Scientist: What is the target, and where does the binder sit on it?

Colleague: It is a DUF6398 domain-containing protein from the Terrabacteria group. The site spans helices, loops and strand residues, mixing nonpolar and charged side chains. Every verdict on binding comes from a predicted interface, so structures and outcomes alike are computed, not measured.

Scientist: The target sequence is: MARRSSSQQVPKEMQKRFEEIVQLTDAFSQAYLNDEYLQLCRELTATLCRKLPSPLAQGKVPTWTCGIIHALGMVNFLFDSSQTPHIVVSQIWQYFALSSSTMQAKSKQIRDLLGMYPMDPDWSLPSMIDKNLLAWMVNINGIIIDVRQAPREIQEIAFRKGLIPYVPDA

The starting minibinder, 70 residues long and our current lead, is: MELLREFLIKMKALNPGFRKMYFDKFVKGFVEYHPLDEKEFEEILELIRDVLGEEFAERFRRAWEEFLRR

A model of the two together, with the target as the first chain:
Amino acid sequence: MARRSSSQQVPKEMQKRFEEIVQLTDAFSQAYLNDEYLQLCRELTATLCRKLPSPLAQGKVPTWTCGIIHALGMVNFLFDSSQTPHIVVSQIWQYFALSSSTMQAKSKQIRDLLGMYPMDPDWSLPSMIDKNLLAWMVNINGIIIDVRQAPREIQEIAFRKGLIPYVPDA
Amino acid sequence: MELLREFLIKMKALNPGFRKMYFDKFVKGFVEYHPLDEKEFEEILELIRDVLGEEFAERFRRAWEEFLRR
């Protein structure tokens, strides 16, 4: 599963902040989630670090960490008992000794800033992306097609343009 | 809203059965896990109406109102 190679790069002035947050998201992911969430948390944190100005430059590390985990959980249905992994939402804010309202406010700030929504392909777990028909659909000259059924040259162009998450195996 | 609009346009292109299935999951994500205020709800509702039509907009409104009563 190939992703954009620079997704975890951050400006030099944000490096310490990035490391502080991902140390916590790594620990939470290892304890309660999985490696896919671990990597997505790092990618989301890096994306926020690259904002100008970065919201992560101010505020408390645990508060941001809590919001980052919750935002990704929203996109990937982490709190739905039919999902794997699954946790109850209170496990996040209790782990960081925060309130539910603090977590939800920070999560919303993140989701609004990045335009995140449920099933958002940009923030979906790799294991879920193959099952999401919408992640593979591309608008070409007003016609929407499933790129997985297009010629390989079109698939490669769509991938280079960032329109699909990886080039499918033949 | 531009990213969400593009997402909904793709959803519109699905076969009717898949469109309903994906829409219902998308609605569940907003209603149960994403705390919308009334202004945000109305903005998303109008976007759904514009892209997917009145039937889907009404399904979203009903889901949201039913969740608020719980």

The first step puts glutamine in place of the binder's Lys10 and leucine in place of Phe18. How does that alter the interaction?

Colleague: Lys10, in helix 1, lies against the target's Met137 and hydrogen-bonds to its backbone; Phe18, in helix 2, touches target Leu133. The predicted interaction is greatly diminished. No reliable pose emerges, and this step alone cannot separate the swaps.

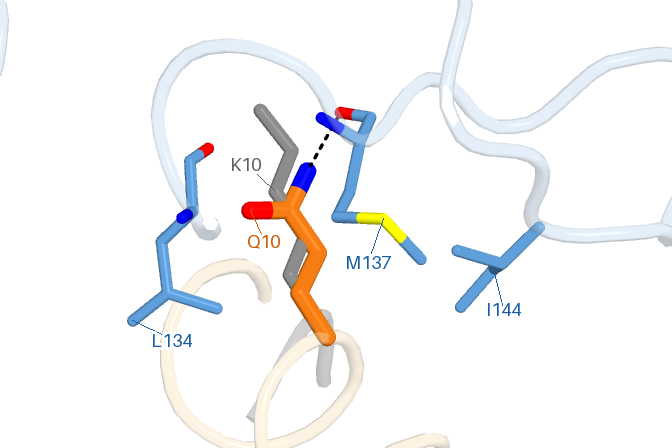
Glutamine in place of Lys10 near target Leu134, Met137 and Ile144, with the old side chain gray, the new one orange and target residues blue. Throughout, dashed lines are the polar contacts of just the one model drawn; a bond that most other predictions lack is treated as absent in the text.

Scientist: Is serine in place of Ala13, with alanine in place of Lys25, an improvement?

Colleague: Ala13, in helix 1, meets target Ile144, and Lys25, in helix 2, rests on target Phe77 and Met119. No, it is a large predicted setback. The binder's placement becomes uncertain, perhaps because one swap adds polarity at a nonpolar contact and the other removes a long side chain.

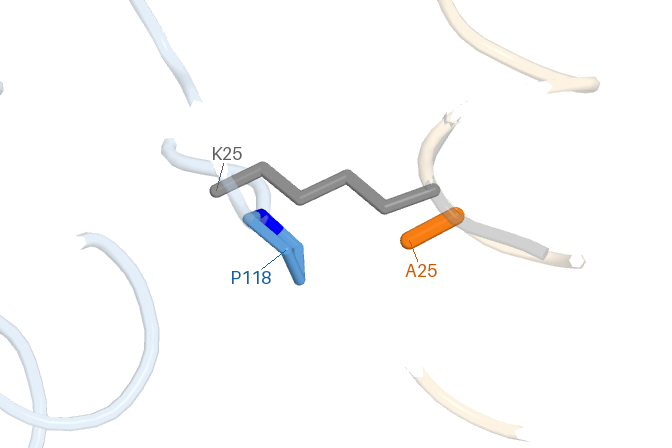
Alanine in place of Lys25, with target Pro118 and the old binder laid onto the new pose.

Scientist: Does phenylalanine in place of Leu14, with valine in place of Phe18, improve binding, or is it a liability?

Colleague: Leu14, in a loop, touches target Leu133, Leu134 and Met137, sharing Leu133 with Phe18. The pair is a predicted liability. Phe14 keeps those partners, but Val18 only grazes Leu133, and binder Phe7 loses target Pro121. Either swap could be disturbing the fit.

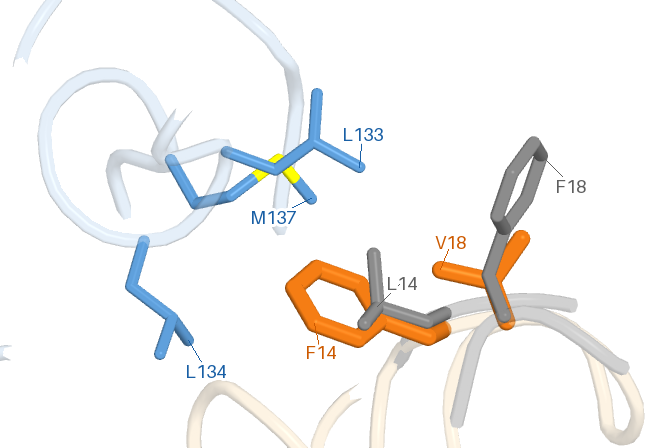
Phenylalanine in place of Leu14 and valine in place of Phe18, beside target Leu133, Leu134 and Met137.

Scientist: What does asparagine in place of Lys10 do on its own?

Colleague: This again replaces the lysine that holds target Met137. It sharply loosens the modelled interaction, leaving no trustworthy pose. Asparagine may be too short to both pack there and reach the backbone. Glutamine, in the earlier pair, also lacks lysine's length and charge.

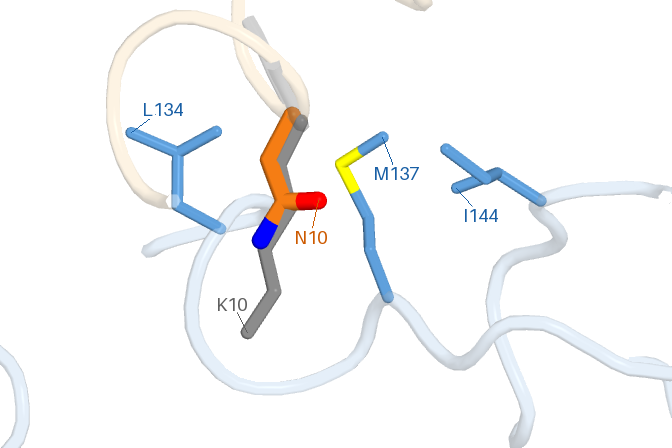
Asparagine in place of Lys10, near target Leu134, Met137 and Ile144.

Scientist: How do leucine in place of Lys28 and isoleucine in place of Tyr33 alter the interaction?

Colleague: Both sit in helix 2. Lys28 forms a salt bridge with target Asp80, and Tyr33 lies against target Met74, Phe79 and Asp80. The computed interaction is much diminished, with no dependable pose. Losing the charge pair, the broad ring or both could explain it.

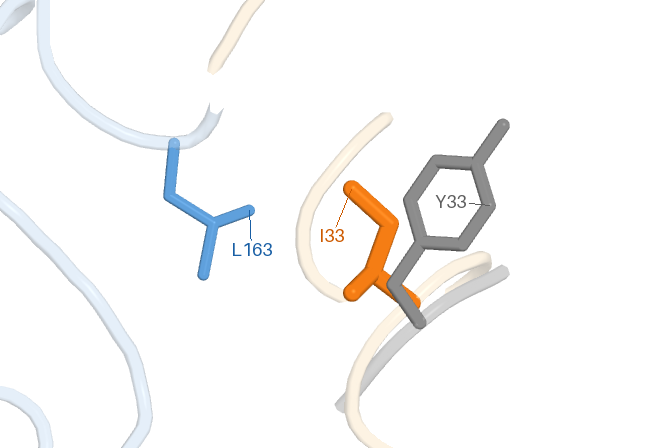
Isoleucine in place of Tyr33, with target Leu163 and the old binder laid onto the new pose.

Scientist: Is isoleucine in place of Leu3, with valine in place of Phe26, an improvement?

Colleague: Leu3, in helix 1, just brushes target Leu114, Gly115 and Tyr117; Phe26, in helix 2, covers target Pro118. No, predicted binding falls far back, and the pose is unresolved. Both newcomers branch close to the backbone, which helices tend to dislike, so either might be responsible.

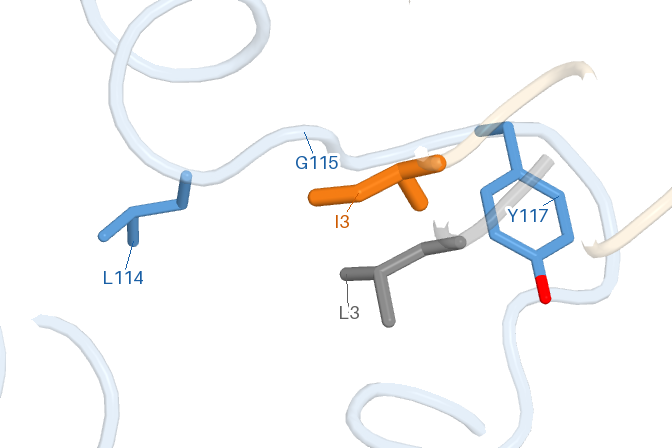
Isoleucine in place of Leu3, near target Leu114, Gly115 and Tyr117.

Scientist: Does tryptophan in place of Tyr22 help, or is it a liability?

Colleague: Tyr22, in helix 2, nestles among target Met119, Asn132, Leu133 and Leu134, and hydrogen-bonds to the target backbone at Lys131 and Leu133. The swap is a severe predicted liability. The binder cannot be placed with confidence, probably because tryptophan is bulkier and lacks tyrosine's hydroxyl.

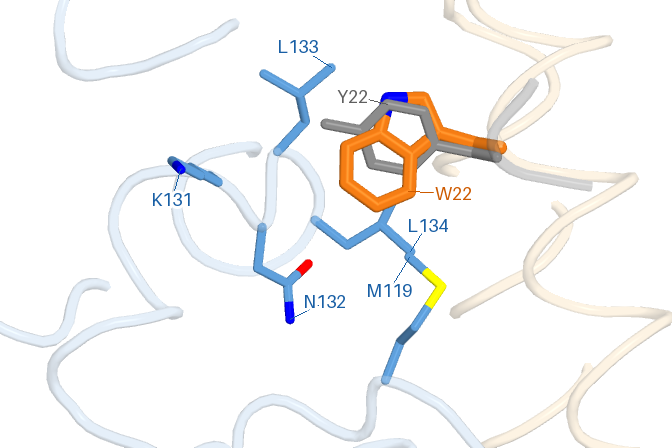
Tryptophan in place of Tyr22, among target Met119, Lys131, Asn132, Leu133 and Leu134.

Scientist: What do glutamate in place of Leu3 and arginine in place of Leu4 do?

Colleague: Leu3 makes only glancing contact, while its helix neighbour Leu4 leans on target Tyr117. The swaps loosen the predicted interaction. Arg4 keeps Tyr117 and hydrogen-bonds to the backbone of target Met116, but Glu3 lands near target Asp120 and Asp122. Repulsion between those negative charges may outweigh the added bonding.

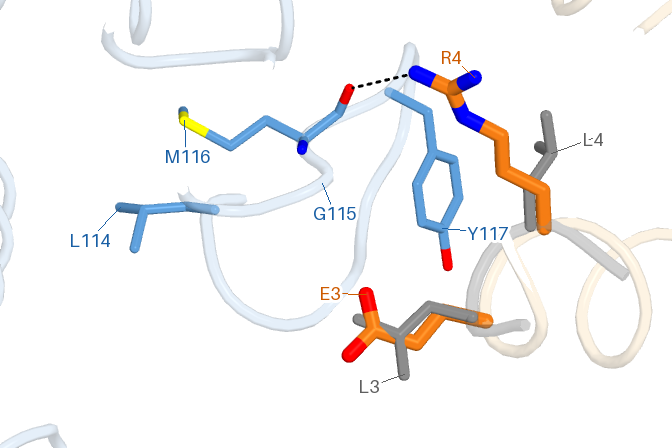
Glutamate in place of Leu3 and arginine in place of Leu4, beside target Leu114, Gly115, Met116 and Tyr117.

Scientist: How do isoleucine in place of Phe18 and arginine in place of Lys25 alter things?

Colleague: Phe18 touches target Leu133, and Lys25 touches target Phe77 and Met119. The predicted interaction is essentially unaltered, so the start remains the current lead. Ile18 scarcely reaches Leu133, while Arg25 keeps both partners and hydrogen-bonds to target Gln83. Arginine, also long and positive, seems a fair substitute.

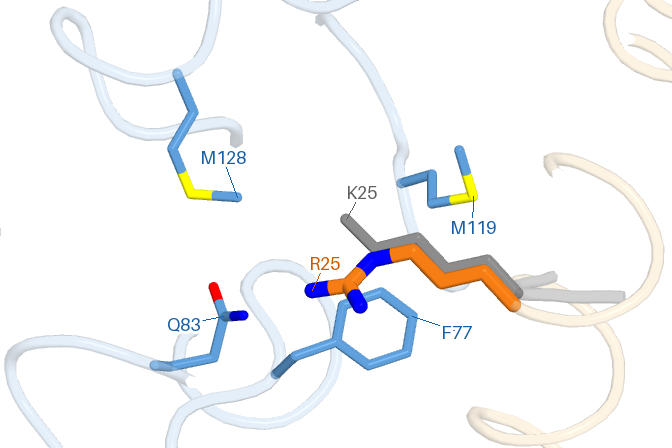
Arginine in place of Lys25, near target Phe77, Gln83, Met119 and Met128.

Scientist: Is methionine in place of Lys25, with tryptophan in place of Phe26, an improvement?

Colleague: The old residues cover target Phe77, Met119 and Pro118, all in loops. No, the prediction is far worse and offers no credible pose. The larger ring may crowd Pro118, or the lost charge may matter.

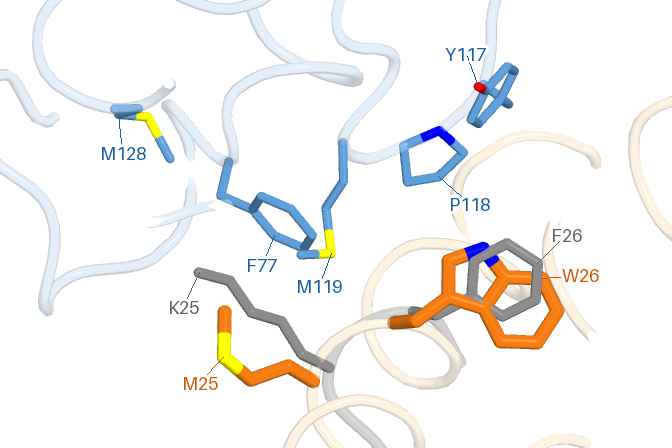
Methionine in place of Lys25 and tryptophan in place of Phe26, near target Phe77, Pro118 and Met119.

Scientist: Does valine in place of Leu14 improve binding, or is it a liability?

Colleague: Leu14 spans the target's nonpolar Leu133, Leu134 and Met137. Valine is a predicted liability, and the pose is uncertain. A shorter side chain plausibly cannot reach across that patch.

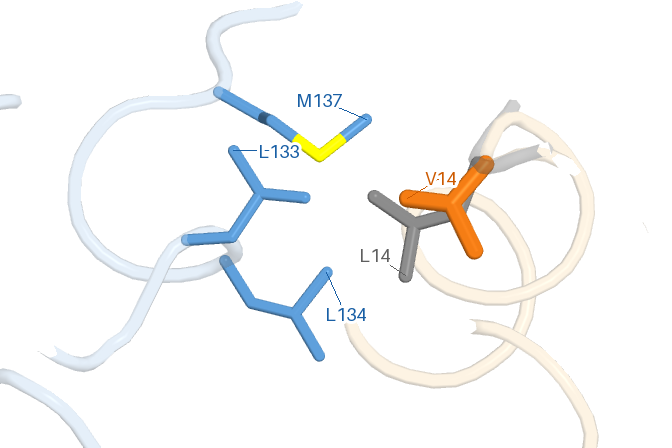
Valine in place of Leu14, beside target Leu133, Leu134 and Met137.

Scientist: What does leucine in place of Phe26 do?

Colleague: Phe26's ring rests on target Pro118. The swap tightens the predicted interaction, and this variant becomes the current lead. Leu26 touches both Pro118 and target Met119, although binder Tyr22 loses Met119. Binder Phe30 gains target Tyr117, and binder Tyr33 hydrogen-bonds to target Asp80. A medium-sized, helix-friendly side chain may let helix 2 settle better.

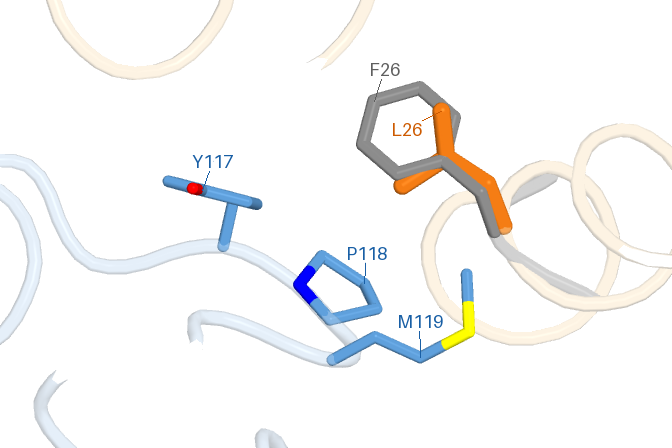
Leucine in place of Phe26, beside target Tyr117, Pro118 and Met119.

Scientist: How does valine in place of Leu4 alter that lead's interaction?

Colleague: Leu4 lies against target Tyr117. The computed interaction is diminished, so leucine stays. Val4 still touches Tyr117, but binder Met11 loses target Leu134, suggesting that the shorter, branched residue shifts helix 1.

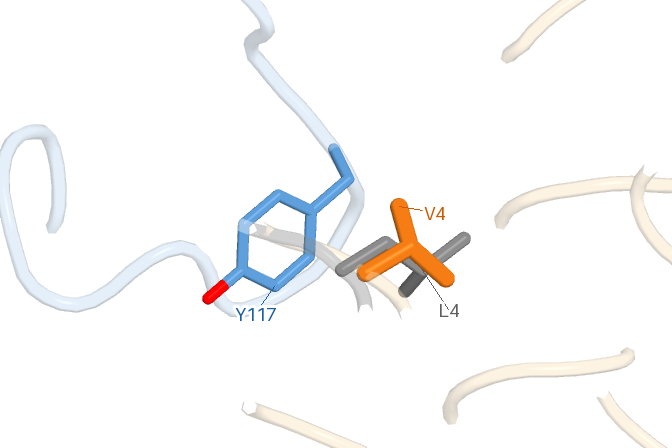
Valine in place of Leu4, beside target Tyr117.

Scientist: Is asparagine in place of Leu3, with leucine in place of Phe30, an improvement?

Colleague: Leu3 skims target Leu114, Gly115 and Tyr117; Phe30, in helix 2, contacts target Tyr117 and Pro118. Yes, it is a predicted improvement, and both swaps join Leu26 in the current lead. Asn3 hydrogen-bonds to the backbone of Leu114 and Gly115 and fits against Gly115 and Tyr117. Leu30 keeps only Pro118, while Leu26 loses target Met119 and binder Tyr33 loses its hydrogen bond to target Asp80. The new backbone bonds are a plausible cause, though neither swap is isolated.

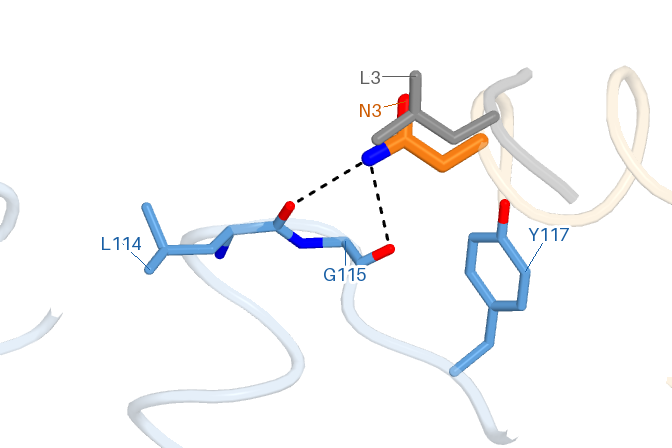
Asparagine in place of Leu3, beside target Leu114, Gly115 and Tyr117.

Scientist: Does glutamate in place of Phe18, with alanine in place of His34, improve binding, or is it a liability?

Colleague: Phe18 touches target Leu133, and His34, in helix 2, now touches target Met74 and Gln104. The pair improves predicted binding, and both are carried forward. Glu18 still meets Leu133, and Ala34's backbone hydrogen-bonds to target Arg111. Alanine may allow a closer approach, and glutamate may suit a partly exposed position, but the credit cannot be divided.

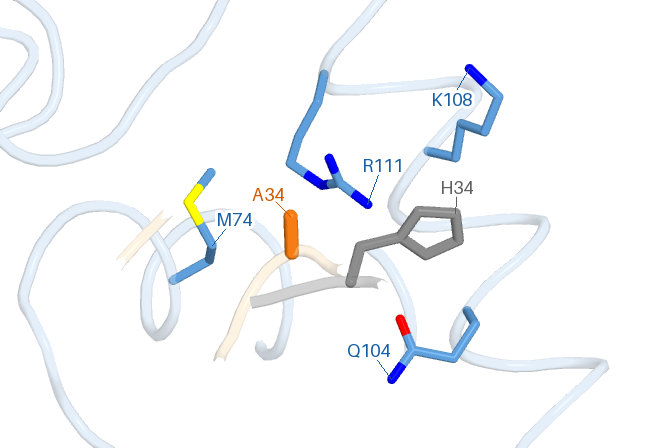
Alanine in place of His34, near target Met74, Gln104, Lys108 and Arg111.

Scientist: What do asparagine in place of Phe7 and glutamate in place of Tyr22 do?

Colleague: Phe7, in helix 1, contacts target Tyr117, Met119, Pro121 and Leu134. In this lead Tyr22 has all its original contacts, including the backbone bonds. The swaps greatly loosen the modelled interaction and are dropped. Asn7 keeps only Tyr117 and Leu134, and Glu22 merely touches target Leu133. Binder Glu18 gains a salt bridge with target Arg148, apparently too little to offset the lost ring packing and hydrogen bonds.

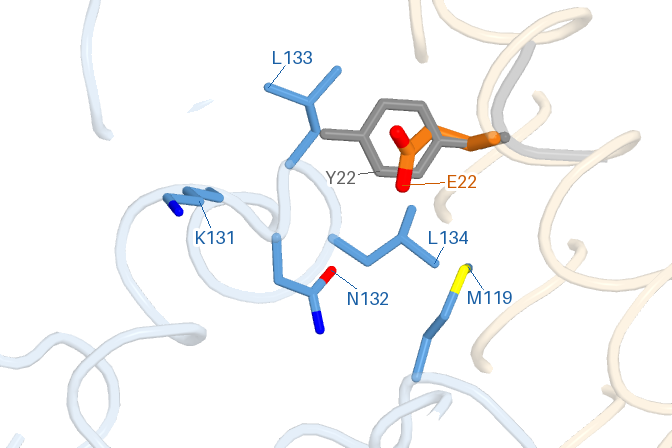
Glutamate in place of Tyr22, among target Met119, Lys131, Asn132, Leu133 and Leu134.

Scientist: Which design ranks best overall?

Colleague: The one carrying Asn3, Glu18, Leu26, Leu30 and Ala34. It is predicted to bind far better than the start, with a confidently modelled interface. Its sequence is: MENLREFLIKMKALNPGERKMYFDKLVKGLVEYAPLDEKEFEEILELIRDVLGEEFAERFRRAWEEFLRR

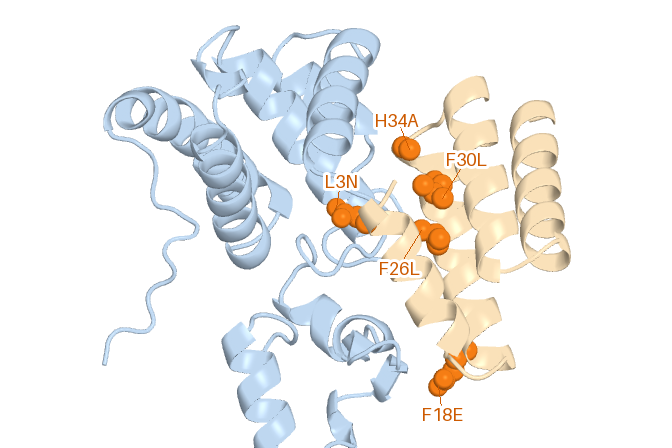
The whole final complex, with the target pale blue, the binder pale orange and side chains that differ from the start as orange spheres.

Scientist: So what does this target want from a binder?

Colleague: The predictions favor an aromatic centre, with binder Phe7 and Tyr22 against target Met119 and Leu134, and the tyrosine also bonding to the target's backbone. Around it they favor a long Lys10 reaching target Met137, and leucines at binder positions 4, 14 and 26, against target Tyr117, the Leu133 patch and Pro118 respectively.

Paired swaps give softer evidence. They point to a neutral hydrogen-bonding residue at binder position 3, a long positive one at 25, leucine at 30 and alanine at 34, and to keeping Ala13, Lys28 and Tyr33. Position 18 needs no ring.

The predictions disfavor valine at binder positions 4 and 14, tryptophan at 22 and a short amide at 10. They also caution against trading both central rings for polar residues and, less certainly, against placing negative charge near target Asp120 and Asp122.